Reshaping a nanobody against a GNAT-family acetyltransferase

The starting design is a nanobody that sits against a GNAT-family acetyltransferase from Lactobacillaceae, using all three binding loops (CDRs) and part of its framework.

Target: MTKSITIRPCRKSENFSEISKLYLKTWKSAYKNLLPQNLLTQLNEHTWSPQKRWQNTLIAENDLKIIGVCSFGPSRSDMFSNYGEVYSIYIDPENQHIGAGSQLLKQALNDLRQHGYHSVFLWVLYNNMPAICFYKK

Starting nanobody: QVKLEESGGGLVQAGGSLRLSCAASGRTFGILEMGWFRQTPGKERELVAAIILVGGSTHYADSVKGRFTISRDNAKSTVYLQMNSLKPEDTAVYYCAAYHLLEEYYYWGPGTQVTVSS

In silico complex, binder last:
């Protein structure tokens, strides 16, 4: 099956309810064994405020449905003060393995480079282990 | 906000041992992982060891496997790094780090110097 993925900036008038549902679904799937259960049961659609981050958010769509989001911007750490940072990438669990995550990351790195960030870092779970990744150039 | 404070660094002879401690305070609910990074002048900070607080899964850099052990005391919001069979190459500033998943943010300690004399 051929999948068509569109990567675009988030809009001010985006369907933020759809984005919040994506966060909730993705977190419960990805972190169910990595966070305390009492924290997981407290999560709901109001846990995140994606409307506050829209200017630094990329959207992945398949057939007009939002299947992924990526937040990025300047480093939030004094330790990496001249770096860009990818804050998070969330992919709908039912739409994984079709390249949305890599396409979001590629575009976020390009946008950060265009804004003058030639060194970028992010935190990922790699083989169920946390890792920090550095991208240069 | 989360504050991290390291202790236990210092000067030690090659082949010796040190134990680092890192205590987290503040909004510790929601921390996914804690760990240790190290940095030498002119180089990027590198992961040494990390532990996922729920379940206790650990990860180590290849250069320290078998010599370093990370552990946790969740009741005290504290992680420990037992460093055995130290080599001069282990000389670095060691930083405690914590990833707070709800804030999507990494907290860092001020760092503690470890110096291994040959």
């Amino acid at each position: 099956m051929t999948k068509s993925i569109t990567i675009r900036p988030c809009r001010k008038s985006e369907n933020f309810s759809e984005i919040s549902k994506l966060y909730l679904k993705t977190w419960k799937s990805a972190y169910k064994n990595l966070l305390p259960q009492n924290l997981l049961t407290q999560l709901n659609e109001h846990t995140w405020s994606p409307q506050k981050r829209w200017q630094n958010t990329l959207i992945a769509e398949n057939d007009l449905k939002i299947i992924g989001v990526c937040s990025f911007g300047p480093s939030r750490s004094d330790m990496f003060s001249n770096y860009g940072e990818v804050y998070s990438i969330y992919i709908d669990p039912e739409n994984q393995h079709i390249g949305a995550g890599s396409q979001l990351l590629k575009q976020a790195l390009n946008d950060l480079r265009q804004h003058g960030y030639h060194s970028v870092f992010l935190w990922v779970l790699y083989n169920n282990m946390p890792a920090i990744c550095f991208y240069k150039k | 906000q989360v504050k991290l404070e390291e202790s236990g660094g210092g000067l030690v002879q090659a082949g010796g041992s040190l134990r680092l401690s890192c205590a987290a305070s503040g909004r510790t609910f929601g921390i996914l992982e804690m760990g240790w990074f190290r940095q030498t002048p002119g180089k990027e900070r590198e992961l040494v060891a990390a532990i996922i607080l729920v379940g206790g899964s650990t990860h180590y850099a290849d250069s320290v496997k078998g010599r370093f052990t990370i552990s946790r005391d969740n009741a005290k919001s504290t992680v420990y790094l037992q460093m055995n069979s130290l080599k001069p190459e282990d000389t670095a500033v060691y930083y405690c780090a914590a990833y707070h998943l709800l804030e999507e943010y990494y907290y860092w300690g001020p760092g503690t110097q470890v110096t291994v004399s040959s």

CDR3 meets target W27, R53, R76 and W123, while CDR1 and CDR2 reach target L34 and P130. The framework covers target M79 and F80. Numbering is sequential along each chain, not by an antibody scheme. All structures and binding outcomes here are predicted from modeled interfaces, not measured. Each mutant is compared with its parent, the best design so far.

1. Problem: In CDR3, Y106 rests against target W123. What does Y106->F do? Solution: Computed binding holds about level, and the parent stays. Phenylalanine keeps the W123 contact, suggesting that the hydroxyl adds little in this pose.

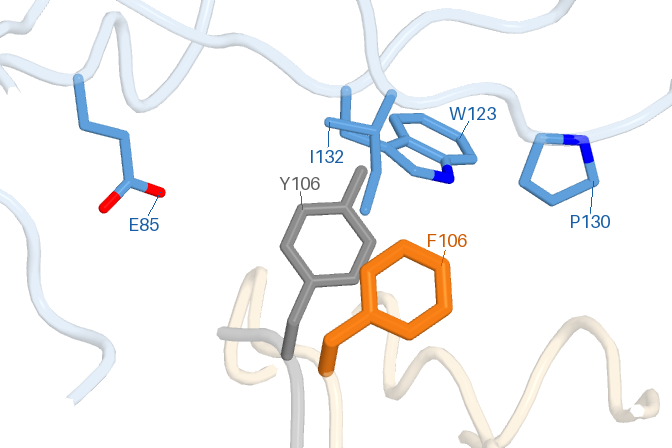
Y106->F near target E85 and W123, with the old side chain gray, the new one orange and target residues blue. These views use one predicted model apiece and draw its polar contacts as dashes; the discussion ignores those that don't recur across predictions.

2. Problem: What if Y106->K puts a flexible, charged chain in place of that ring beside target W123? Solution: Computed binding goes down. The mutant has no reliable placement, but lysine is probably a poor substitute for a ring against tryptophan.

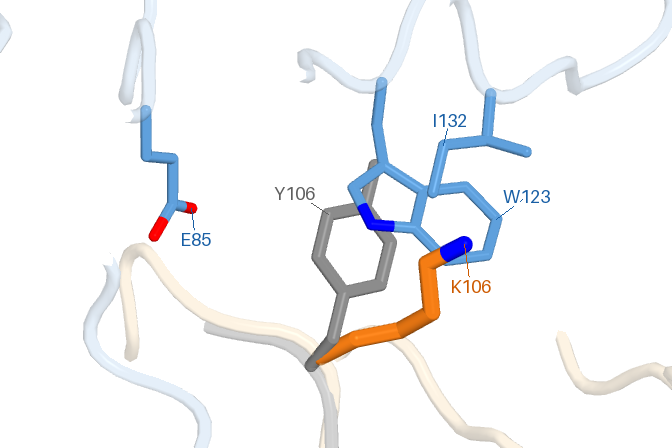
Y106->K laid onto the parent's pose, with target E85, W123 and I132.

3. Problem: F29 in CDR1 touches target N38 and L39, while Y99 in CDR3 has no steady partner. How does F29->Y/Y99->I fare? Solution: The pair sends computed binding down. Its pose is uncertain, and neither replacement can be singled out.

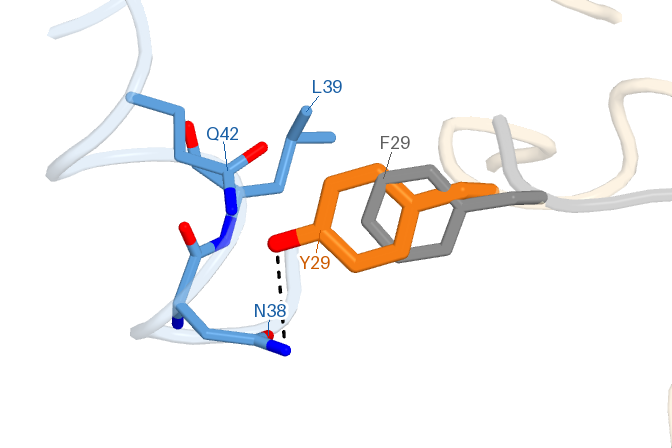
F29->Y with target N38, L39 and Q42.

4. Problem: In CDR3, E104 forms a salt bridge with target R53 and hydrogen bonds with target Y90 and R76. Its neighbor Y105 lies against R76 and bonds to that residue's backbone. What follows from E104->S/Y105->F? Solution: Computed binding goes down, with no dependable pose. Losing the charge or the tyrosine hydroxyl could each remove a polar link.

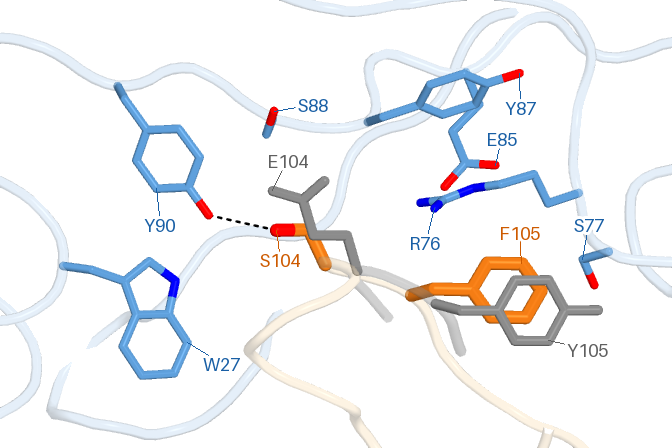
E104->S/Y105->F with target R76, S77 and Y90.

5. Problem: E104->D keeps the charge that pairs with target R53 but shortens the side chain. What happens? Solution: Down goes computed binding. The geometry is unresolved, though the result suggests that reach matters as well as charge.

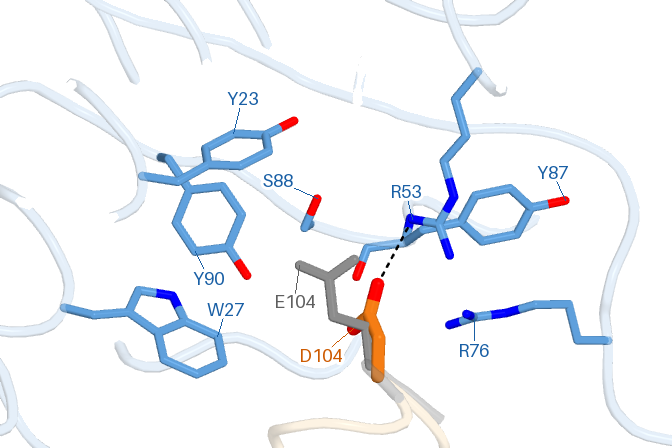
E104->D with target R53, R76 and Y90.

6. Problem: Y105->R exchanges the ring against target R76 for a positive side chain. What is the effect? Solution: Computed binding goes up sharply, and this mutant becomes the parent. R105 has no steady target contact, so its own contacts do not explain the gain. The pose shifts: binder I31 meets target L35, binder L47 meets target I132, and binder F37 moves from I132 to target F134. Binder F29 and L32 let go of target L39 and L34, respectively. The benefit may come from this reseating.

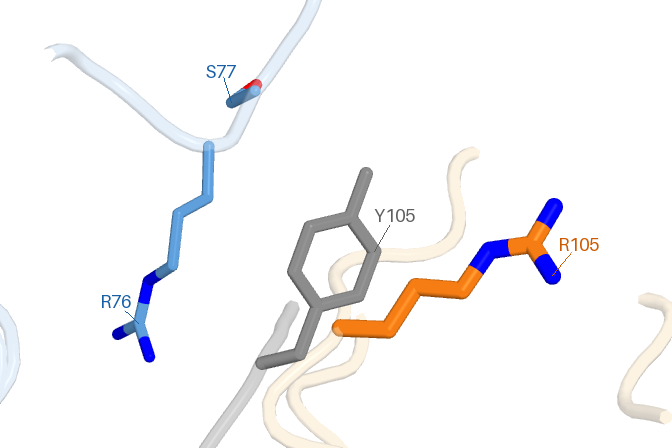
Y105->R with target R76 and S77.

7. Problem: In the new parent, Y106 nestles among target R76, S77, E85, F121 and W123, hydrogen bonding to E85. Binder E104 still pairs with target R53. What does E104->I/Y106->F do? Solution: Computed binding goes far down. No trustworthy pose emerges; losing the salt bridge and the hydrogen bond together is a plausible cause.

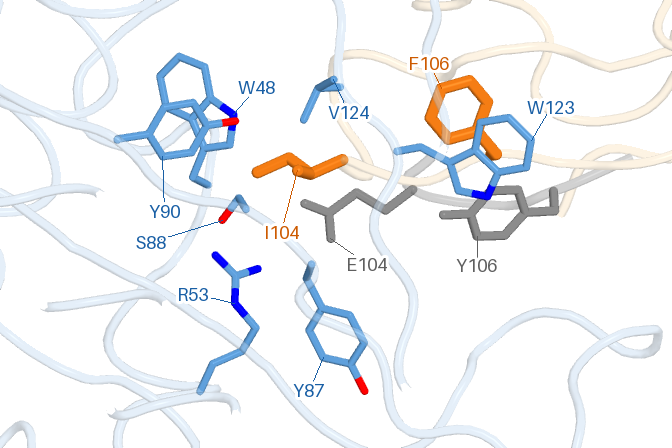
E104->I/Y106->F with target R53, Y90 and W123.

8. Problem: How does Y106->R fare where tyrosine contacts both acidic target E85 and aromatic target F121 and W123? Solution: It takes computed binding steeply down and leaves the placement uncertain. Arginine could in principle pair with E85, but it may fit the aromatic neighbors poorly or be repelled by target R76.

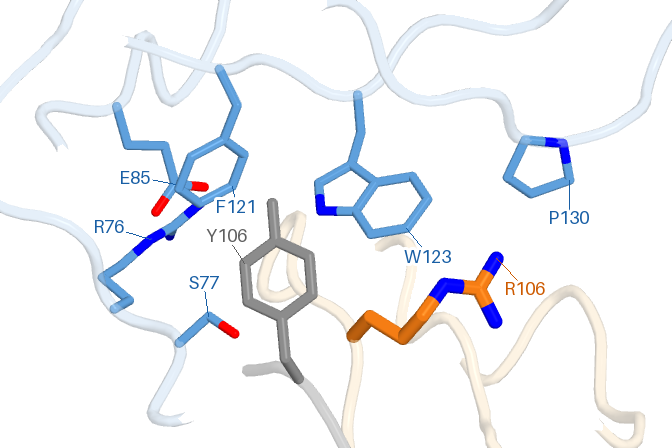
Y106->R with target R76, E85, F121 and W123.

9. Problem: Y106->S keeps a hydroxyl but removes the ring from that same pocket. What results? Solution: Computed binding goes down. Serine only grazes target E85 and F121, and the pose shifts, separating binder I31 from target L35 and binder L47 from target I132. The ring probably both fills the pocket and carries the hydroxyl to its partner.

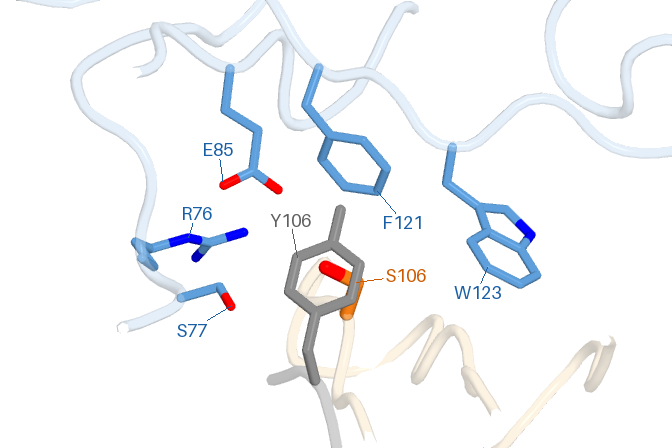
Y106->S with target E85, F121 and W123.

10. Problem: E33 in CDR1 touches target W123, and binder E104 pairs with target R53. What comes of E33->A/E104->W? Solution: Together they bring computed binding down. In a shifted pose, A33 still touches W123, while W104 lies against target R53, R76 and Y87. That packing may not repay the lost salt bridge, although the alanine could also contribute.

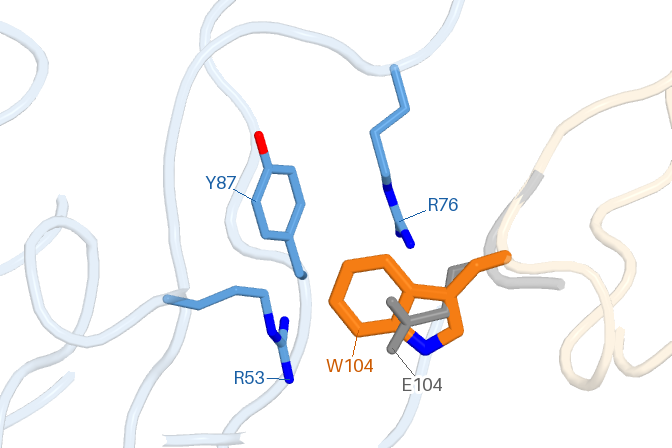
E104->W with target R53, R76 and Y87.

11. Problem: In CDR2, L53 contacts target Y31 and G55 brushes target L34. What about L53->E/G55->Y? Solution: Computed binding goes down a long way, and the model finds no convincing arrangement. A charge at a hydrophobic contact, or a bulky ring in place of a flexible glycine, could be responsible.

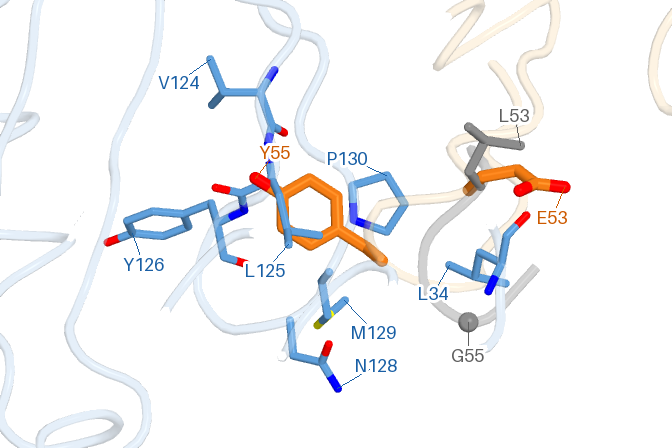
L53->E/G55->Y laid onto the parent's pose, with target L34, L125 and P130.

12. Problem: G35 in CDR1 just reaches target W123, and binder Y106 fills the pocket by target E85. What does G35->W/Y106->S do? Solution: Computed binding goes far down, with no settled pose. Y106->S alone costs less, so the tryptophan likely adds to the loss, perhaps by crowding.

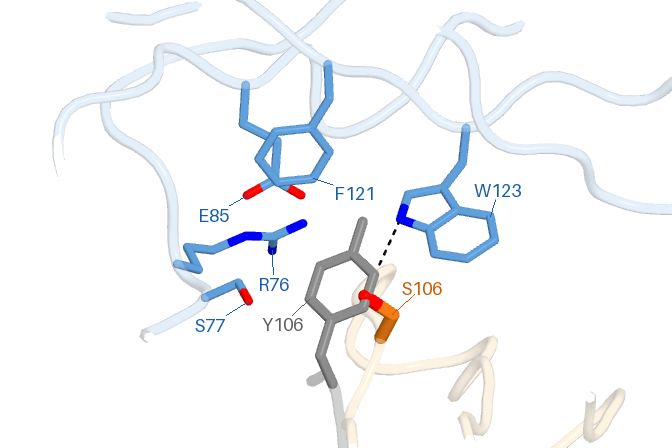
Y106->S with target R76, S77, E85 and W123.

13. Problem: L101 in CDR3 leans on target W27 and Y31, while binder Y106 bonds to target E85. How does L101->Y/Y106->F turn out? Solution: The pair drives computed binding sharply down. New contacts cannot be assigned reliably. Phenylalanine lacks the hydroxyl for E85 and tyrosine may be too bulky at 101, but their shares are unknown.

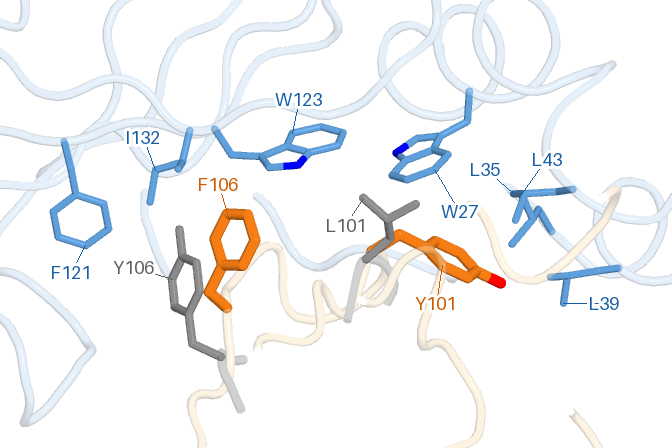
L101->Y/Y106->F with target W27, L35, F121 and W123.

14. Problem: I52 in CDR2 touches target P130, and binder Y99 now contacts and hydrogen bonds to target R76. What follows from I52->Y/Y99->F? Solution: Computed binding goes up, and both replacements pass into the parent. Y52 spans target W123 and P130, F99 stays against R76 without the hydrogen bond, and binder H59 gains target I132. Broader aromatic packing at 52 is a reasonable explanation, though neither replacement is tested alone.

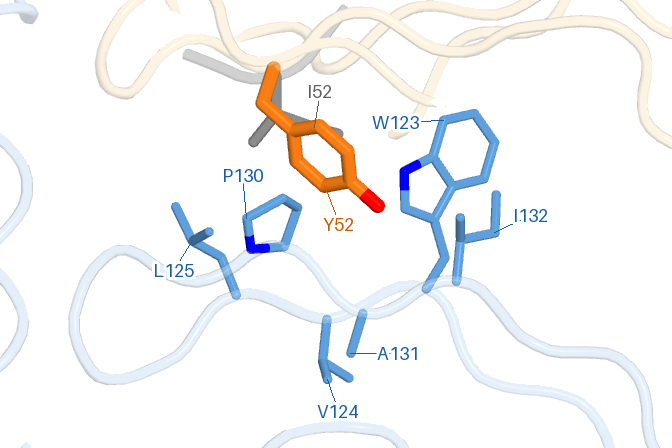
I52->Y with target W123, P130 and I132.

15. Problem: G30 in CDR1 skims target L34 and L35, and binder Y106 retains its pocket and its bond to target E85. What is the effect of G30->S/Y106->F? Solution: Computed binding goes down. S30 meets target P36, while F106 keeps only target F121 and W123. Binder F99 moves from target R76 to W123. The hydroxyl at 106, dispensable in the starting pose, probably matters once it bonds to E85, but the serine may share the blame.

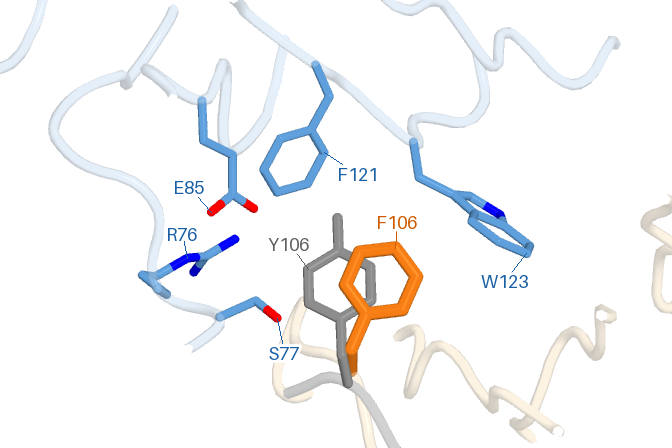
Y106->F with target E85, F121 and W123.

16. Problem: In CDR2, A50 touches target W123, and Y52 touches target W123 and P130. What happens with A50->M/Y52->L? Solution: This takes computed binding down. M50 reaches target W123 and A131, but L52 makes only glancing contact with target W123 and L125. The larger residue at 50 apparently cannot make up for the missing ring.

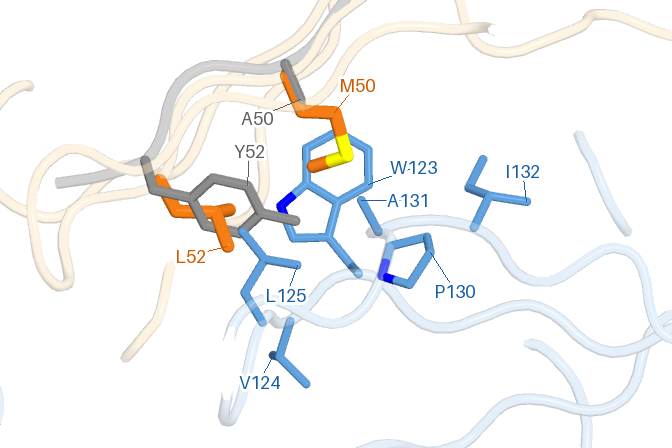
A50->M/Y52->L with target W123, L125, P130 and A131.

17. Problem: Binder Y52 lies against target W123 and P130, and binder L101 against target W27 and Y31. What does Y52->W/L101->M do? Solution: Computed binding goes up, and both replacements are kept. W52 spreads over target W123, L125, P130, A131 and I132 and hydrogen bonds to the backbone of target V124. M101 keeps leucine's partners, while binder I31 loses target L39. The contacts suggest a role for the larger ring and its hydrogen bond donor, but its effect is not separated from methionine's.

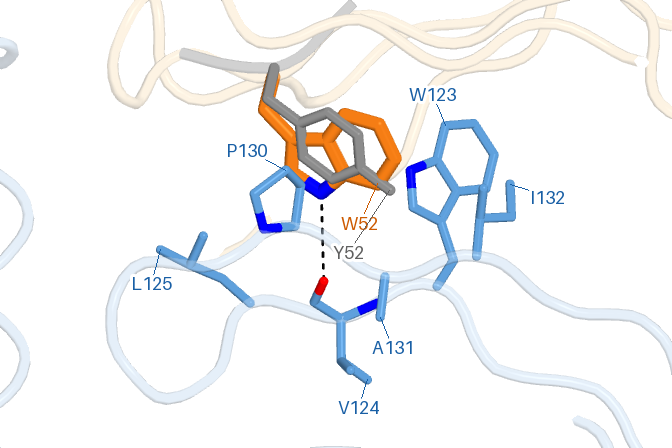
Y52->W with target W123, V124, L125, P130, A131 and I132.

The best design overall carries I52->W/Y99->F/L101->M/Y105->R. Its computed binding is far above that of the start, and its interface is predicted with confidence.

Final nanobody: QVKLEESGGGLVQAGGSLRLSCAASGRTFGILEMGWFRQTPGKERELVAAIWLVGGSTHYADSVKGRFTISRDNAKSTVYLQMNSLKPEDTAVYYCAAFHMLEERYYWGPGTQVTVSS

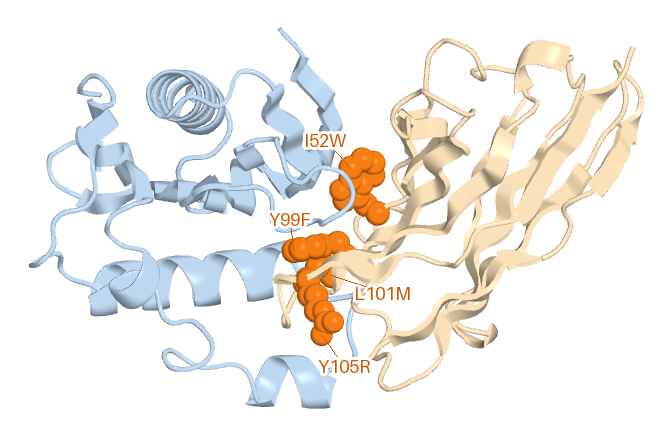
The final complex, with the target pale blue, the nanobody pale orange and side chains that differ from the start as orange spheres.

The predictions favor a binder that brings aromatic residues to target W123 from both CDR2 and CDR3. At binder position 52 they favor a large ring, with tryptophan also reaching the backbone of target V124. At 106 they favor tyrosine, whose ring fills the pocket while its hydroxyl bonds to target E85. Glutamate at 104 supplies the charge and reach for target R53 and R76, and arginine at 105 appears to help indirectly, through the pose.

Hydrophobic contacts surround these positions in the model: binder M101 and L102 cover target W27, and binder L53 and V54 cover target Y31. Framework F37 and W108 meet target F80, and framework E44 pairs with target K136, though these framework positions are untested.

The predictions discourage shortening or neutralizing binder E104, placing small or positive residues at 106, and dropping that tyrosine's hydroxyl once it engages target E85. On the weaker evidence of paired replacements, they also discourage bulky rings at binder G35 and G55 and a negative charge at binder L53.